Student: The target is the transcriptional regulator SlyA from Eubacteriales: MLKSDEKNFDSFFCSIYHILYYMNDKKLKDMGVTNQQGRLLEIIYDNILAGHNITRHFLEEVMDLRGPTITSLLNGLEKKEYIIRTVSNEDHRAMKLIITPKGEKVLDDIRKIFNSMQEKLLKGMTDEEIQTLKKLLFKVYDNLLEQ

The starting minibinder is: MDENEILIAIVMIGELLAAPGGPEGYRRRVQRKLDPDLPDRPPTREEFYRYGEFLMRFYFRPRR

Computed backbone of the complex, before any changes:
Amino acid sequence: MLKSDEKNFDSFFCSIYHILYYMNDKKLKDMGVTNQQGRLLEIIYDNILAGHNITRHFLEEVMDLRGPTITSLLNGLEKKEYIIRTVSNEDHRAMKLIITPKGEKVLDDIRKIFNSMQEKLLKGMTDEEIQTLKKLLFKVYDNLLEQ
Amino acid sequence: MDENEILIAIVMIGELLAAPGGPEGYRRRVQRKLDPDLPDRPPTREEFYRYGEFLMRFYFRPRR
């Protein structure tokens, strides 16, 4: 049982966020994909679509991880055949990465986990309630950014 | 109607509340990860929203 004697918004919100994160992590673990592997695969996909060069330094910055950890994650994705790596002829620091059909399937499955979580979160709400919730959450976000 | 916006808002709020260095630390993280060429000014609301979409993509792929 979650026990929080704090009745403030911070504690309540952190509990919801933690539950959602735990549910996502468990679903990914059941698929045999770590959160970090899923993160890296999504970042690679987005940057390939945008036509961006992907460097080790870029991945270290975006993921807030050190080089050896990035290397381990890339090796793991390659072993699972989610990506294919080749050496870039233009810049040895840039990587040519291709996401395989198997990797695209995993990304699609990750999206289904997200959609399932959202359906559960919004269950029983009307369209009007959902729009109001969105508006109020956005207000909370704006308030927290302005000091 | 964007079906993912509520989860994006929740994730963004959670990341902001957990940020080392508070809102300023969060702003610097967003700026570095969103675009290293962004001006040295507080990110706009739309820039933070794009960062929230970016964060959601490392777990789920948004619909086109």

Tutor: All structures here are modeled, so every effect on binding is a prediction, not a measurement.

Student: Are K33E and F60Y likely to reinforce the interaction?

Tutor: The starting binder has no reliable pose, so its Lys33 and Phe60 have no assignable contacts. Binding is likely left as is, and the variant is just as hard to place. The start remains the parent, our best design so far.

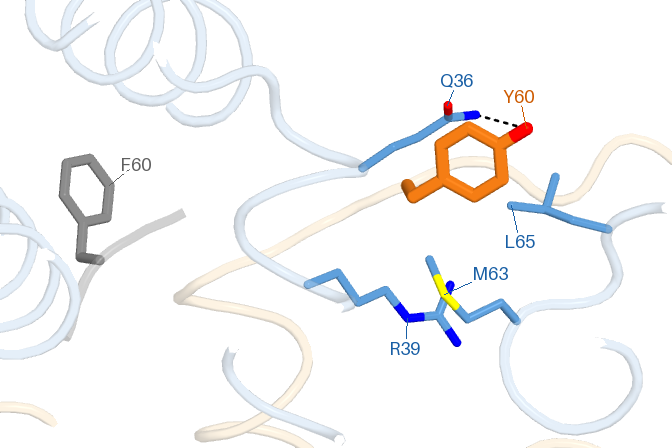
F60Y with target Arg39 and Met63, the old binder overlaid on the new pose (old side chain gray, new orange, target residues blue). Throughout, dashed lines are the polar contacts of just the one model drawn; the description keeps to bonds found in a majority of the models.

Student: How does F60P, at the same loop position, alter the interaction?

Tutor: It leaves the predicted interaction about the same and the pose unresolved.

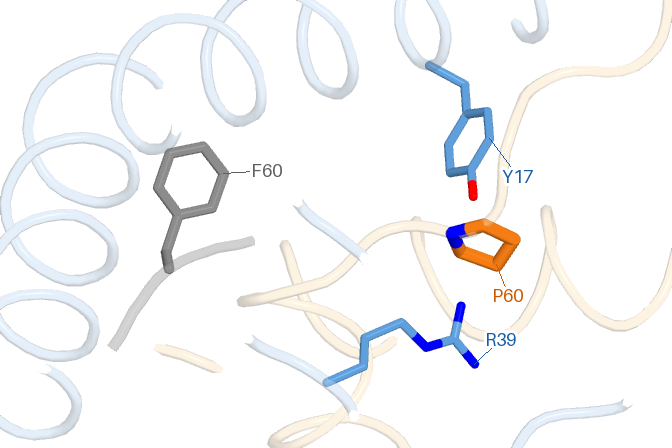
F60P with target Tyr17 and Arg39, the old binder overlaid on the new pose.

Student: I only have budget for improvements. Does F58W, also in that loop, qualify?

Tutor: It doesn't; predicted binding is flat, with no trustworthy placement for the larger ring.

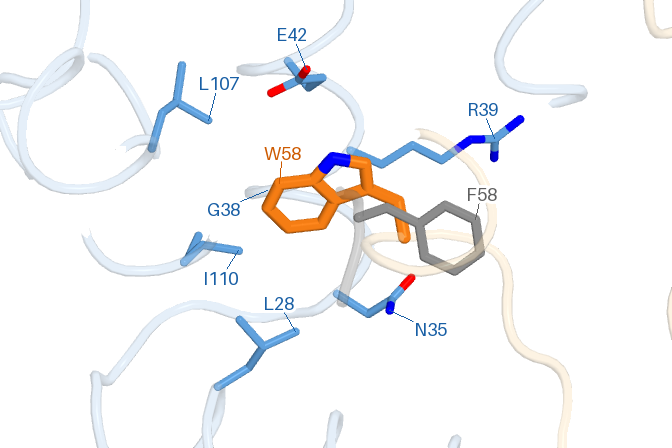
F58W with target Leu28, Arg39 and Ile110, the old binder overlaid on the new pose.

Student: Are N4D in a loop and I13Y in helix 1 likely to reinforce binding?

Tutor: No, it is likely undermined. Neither version docks convincingly, so contacts cannot explain why.

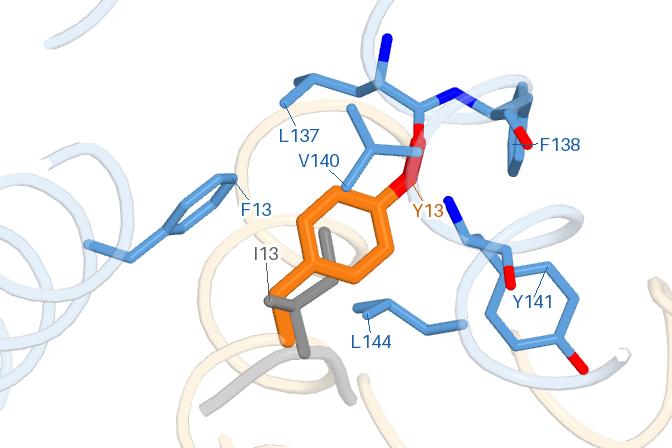
I13Y with target Phe13, Leu137 and Tyr141.

Student: What does the replacement F58Y do?

Tutor: Adding that hydroxyl leaves the modeled interaction essentially unaltered and the pose uncertain.

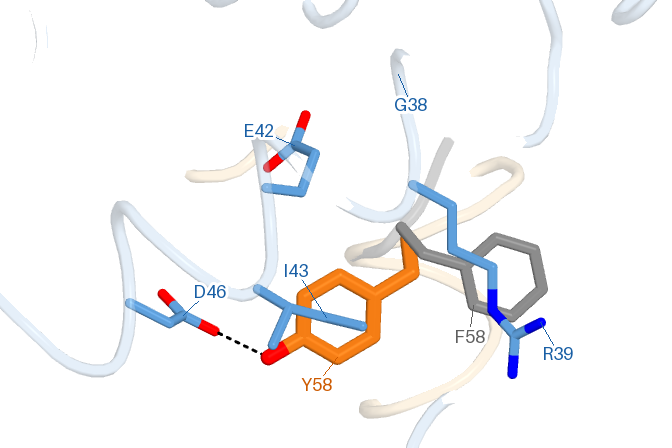
F58Y with target Arg39, Glu42 and Ile43.

Student: Do E15M in helix 1 and P23T in helix 2 earn a place in my budget?

Tutor: They don't; computed binding is flat, again without a dependable pose. The start is still the parent.

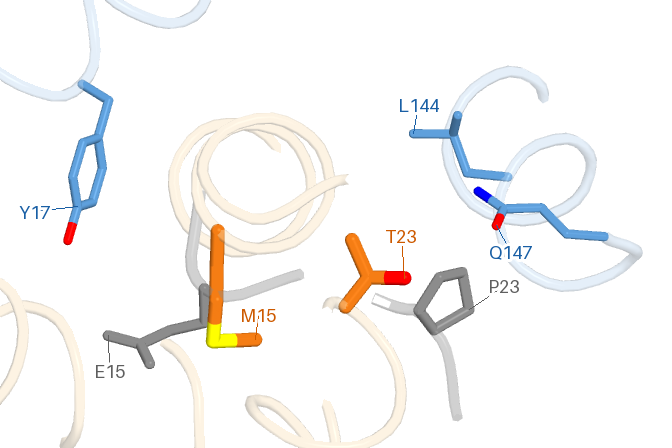
P23T and E15M with target Tyr17, Leu144 and Gln147.

Student: Is the interaction likely to be reinforced by K33F with F60R?

Tutor: Yes, likely reinforced, and a credible pose appears. Binder Phe33 grazes target Asp46, Asn47 and Val62. Binder Arg60 forms a salt bridge with target Asp64, though it sits near the similarly charged Arg39. The bridge may help, but neither replacement can be credited alone. Both enter the parent.

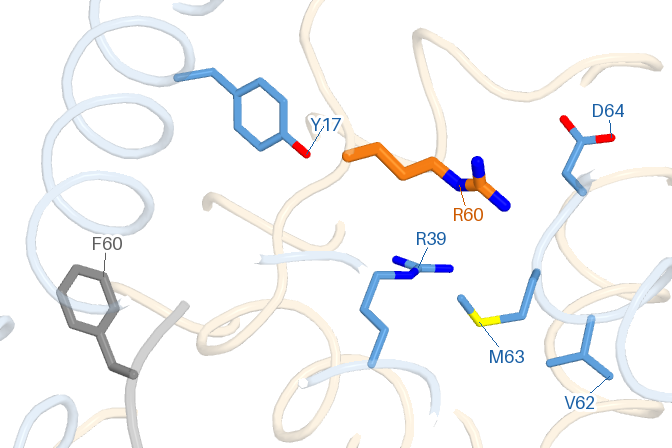
F60R with target Arg39 and Asp64, the old binder overlaid on the new pose.

Student: Binder Tyr59, in a loop, rests against target Tyr17, Leu20, Tyr21 and Asn24, with a backbone hydrogen bond to Asn35. How does Y59P alter things?

Tutor: The predicted interaction is greatly enhanced, making this the parent. Proline keeps those contacts except Leu20, and its ring may stiffen the loop in a suitable shape. Binder Ile10 now meets target Ile16, while binder Val11 and Glu15 engage target Tyr17. Binder Arg57 loses target Ile110, and the Arg60 bridge disappears, so that bridge seems dispensable.

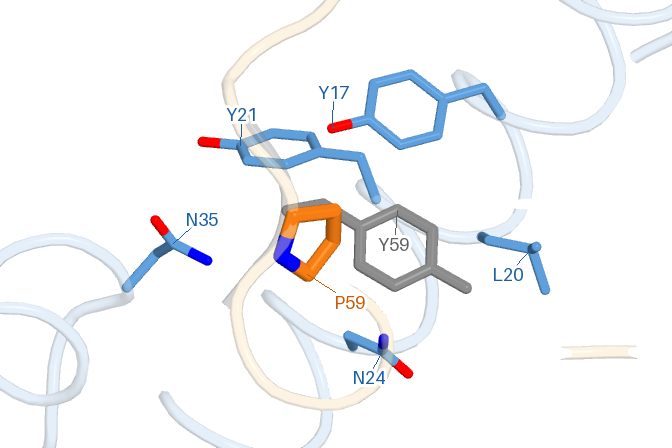
Y59P with target Tyr17, Tyr21, Asn24 and Asn35.

Student: In helix 1, binder Val11 touches target Tyr17, and binder Leu17 touches target Asp10, Phe13 and Leu144. Do V11A and L17Q qualify?

Tutor: They qualify; predicted binding goes up, and both are carried forward. Each new side chain only brushes the target. Binder Pro59 takes over target Leu20 from binder Leu7, and binder Pro62 gains target Tyr22. Less hydrophobic bulk on the helix may let the loop settle, though this round cannot separate the replacements.

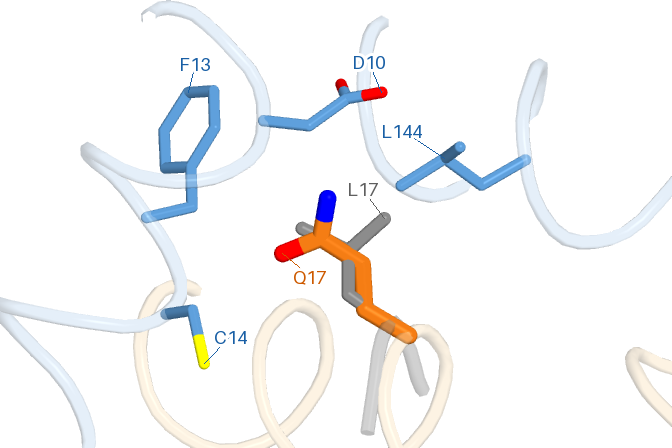
L17Q with target Asp10, Phe13, Cys14 and Leu144.

Student: Binder Gly14 skims target Tyr17, while binder Arg60 makes a backbone hydrogen bond to it and lies near target Arg39. Are G14M and R60L likely to reinforce binding?

Tutor: No, it is likely undermined badly. Binder Met14 packs against target Phe13, Cys14 and Tyr17, and binder Leu60 against target Arg39. However, hydrogen bonds to target Tyr141 and Asn24 vanish. Methionine may wedge helix 1 away, although losing arginine could also matter.

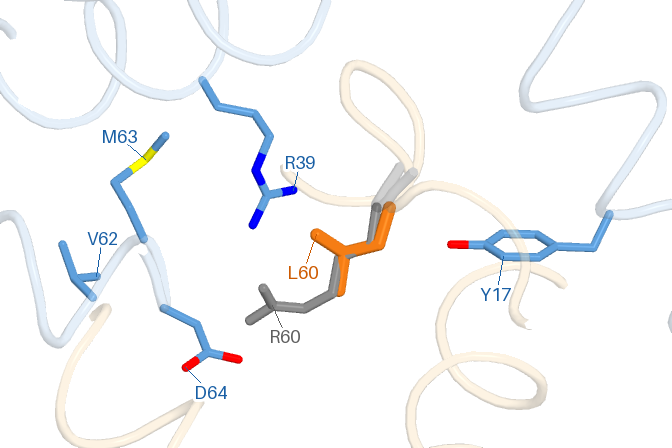
R60L with target Tyr17, Arg39 and Asp64.

Student: Binder Glu5 in helix 1 and Arg45 in helix 3 form salt bridges with target Lys134 and Asp142, respectively. What do E5F and R45K do?

Tutor: The modeled interaction is diminished. The phenylalanine lies against target Ile130 and Lys134, and the shorter lysine scarcely reaches Asp142. The new packing apparently cannot repay the lost charge pairs.

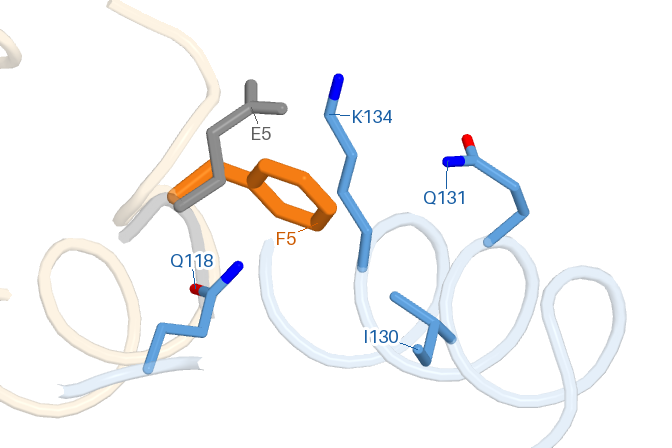
E5F with target Gln118, Ile130 and Lys134.

Student: Binder Pro23 contacts target Leu145 and Gln147, and the binder's loop residue Pro36 contacts target His52 and Phe58. Are P23W and P36V worth funding?

Tutor: They aren't; predicted binding falls steeply. Tryptophan only grazes target Leu145, and valine finds no lasting partner. Hydrogen bonds to target Tyr17 and Asn24 also go. Either proline may help shape the binder to fit.

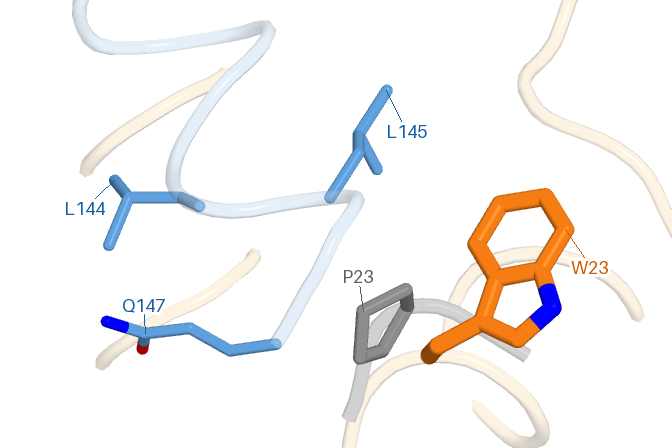
P23W with target Leu144, Leu145 and Gln147.

Student: Binder Leu16, in helix 1, nestles against target Tyr141, Leu144 and Leu145. Is L16F, paired with P23L, likely to reinforce the interaction?

Tutor: No, likely undermined. Binder Leu23 keeps proline's partners, but Phe16 retains only target Leu144. Despite some contacts gained elsewhere, the rigid ring may fit this patch poorly; the proline's loss could contribute too.

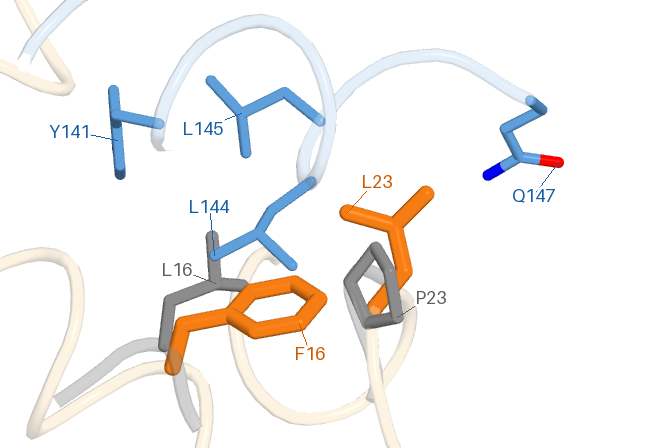
L16F and P23L with target Tyr141, Leu144, Leu145 and Gln147.

Student: Binder Ile10, also in helix 1, leans on target Ile16. How does I10L alter binding?

Tutor: Predicted binding is essentially unaltered, so the parent stays. Leucine additionally reaches target Phe13 and Leu137, showing that extra contacts need not improve a design.

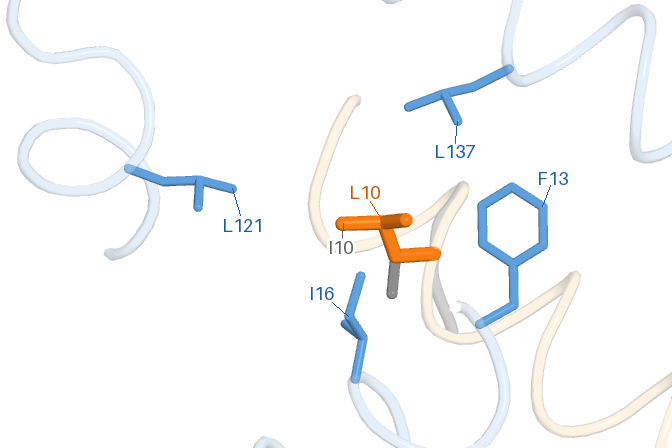
I10L with target Phe13, Ile16 and Leu137.

Student: Binder Glu15 hydrogen-bonds to target Tyr17. Does E15L qualify?

Tutor: It doesn't; expected binding drops sharply, and the binder can no longer be placed reliably. Leucine's side chain cannot accept a hydrogen bond, suggesting that this link anchors the pose. The earlier round containing E15M was neutral, but that parent had no settled pose to lose.

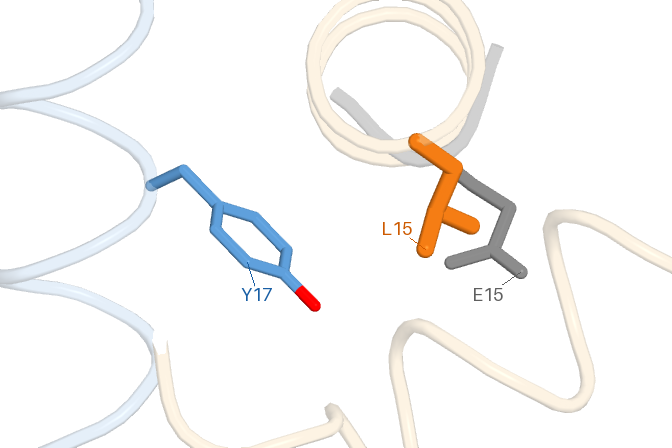
E15L with target Tyr17.

Student: Binder Arg32, in helix 2, lies along target Phe58, Glu61 and Val62, forming a salt bridge with Glu61. Is R32Y likely to reinforce binding?

Tutor: No, it is likely left as is. Tyrosine keeps the packing and hydrogen-bonds to target His57, while binder Arg60 regains target Asp64. These may offset the lost bridge. The parent keeps arginine.

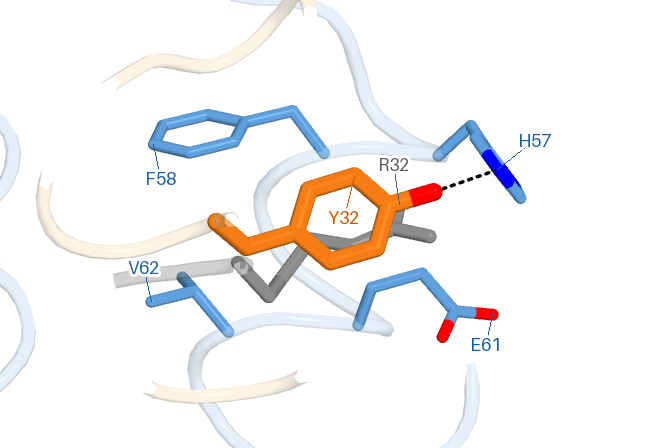
R32Y with target His57, Phe58, Glu61 and Val62.

Student: Binder Gln17 lightly touches target Asp10, Phe13, Cys14 and Leu144, and binder Leu55, in helix 3, skims target Tyr17 and Arg39. What do Q17S and L55K do?

Tutor: The computed interaction is greatly diminished. Serine brushes only target Leu144, and lysine brings positive charge beside target Arg39, which loses its backbone hydrogen bond with binder Phe58. Repulsion is a plausible cause, though it is not isolated.

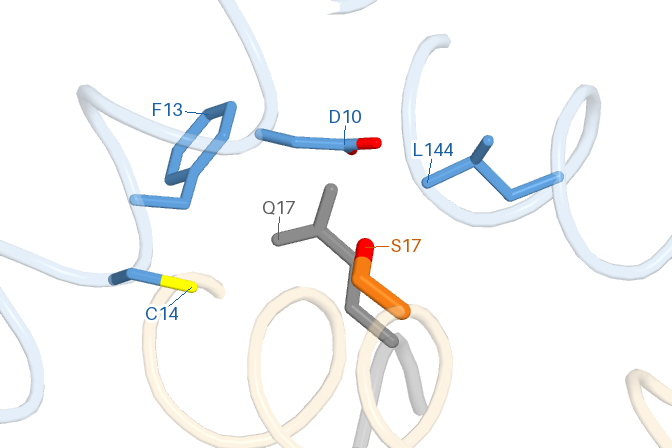
Q17S with target Asp10, Phe13, Cys14 and Leu144.

Student: Binder Glu3 and Leu7 make backbone hydrogen bonds to target Gln118, and the leucine packs against target Met117, Gln118 and Leu121. Do E3T and L7I make the budget?

Tutor: They don't; predicted binding is flat. Both bonds persist, threonine adds one to the backbone of target Asn115, and isoleucine trades target Leu121 for Leu20. It looks like an even exchange.

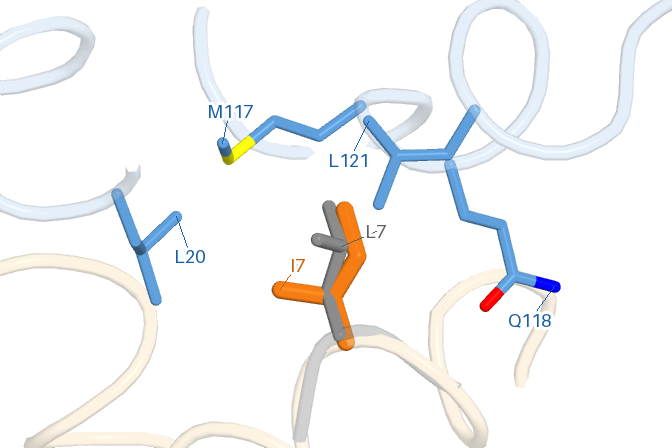
L7I with target Leu20, Met117, Gln118 and Leu121.

Student: Binder Ile6 sits among target Gln118, Leu122, Leu133, Lys134 and Leu137, while binder Phe33 grazes target Asp46 and Val62. Are I6W and F33I likely to reinforce the interaction?

Tutor: No, it is likely undermined severely, and no reliable pose remains. Tryptophan may overfill the isoleucine's pocket, although F33I could share the blame.

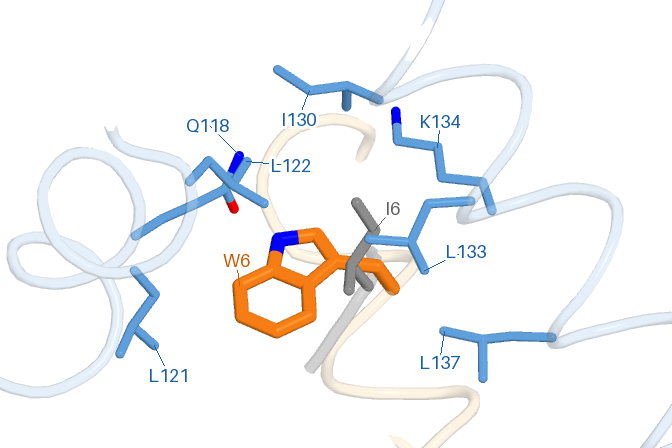
I6W with target Leu122, Leu133, Lys134 and Leu137.

Student: Which design ranks best overall?

Tutor: The one carrying V11A, L17Q, K33F, Y59P and F60R, predicted to bind far better than the start, with a confidently modeled interface: MDENEILIAIAMIGELQAAPGGPEGYRRRVQRFLDPDLPDRPPTREEFYRYGEFLMRFPRRPRR

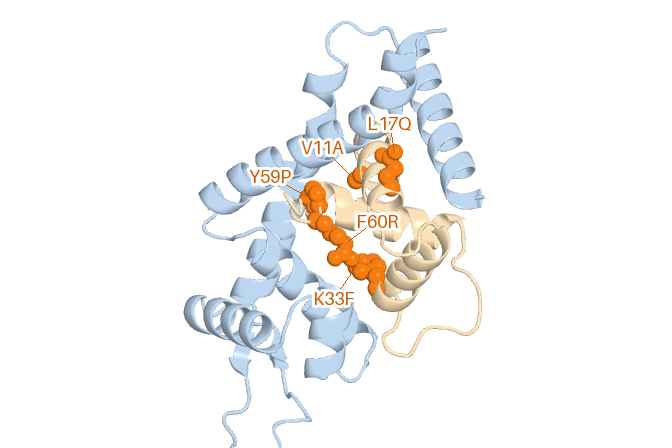
The final complex, with the target pale blue, the binder pale orange and side chains that differ from the start as orange spheres.

Student: What does this target want from a binder?

Tutor: The predictions favor medium-sized aliphatic side chains at binder positions 6, 7, 10, 13 and 16, facing the target's hydrophobic helices. Leucine and isoleucine both appear acceptable at 7 and 10. The clearest individual preferences are binder Pro59, against target Tyr17, Tyr21 and Asn24, and binder Glu15, hydrogen-bonded to target Tyr17. Binder position 32 accepts arginine or tyrosine.

Paired replacements more tentatively favor small residues at binder positions 11 and 14, glutamine at 17, prolines at 23 and 36, Phe33 with Arg60, and Glu5 and Arg45 opposite target Lys134 and Asp142. They argue against bulky aromatics at binder positions 6 and 16, and against positive charge at 55, beside target Arg39.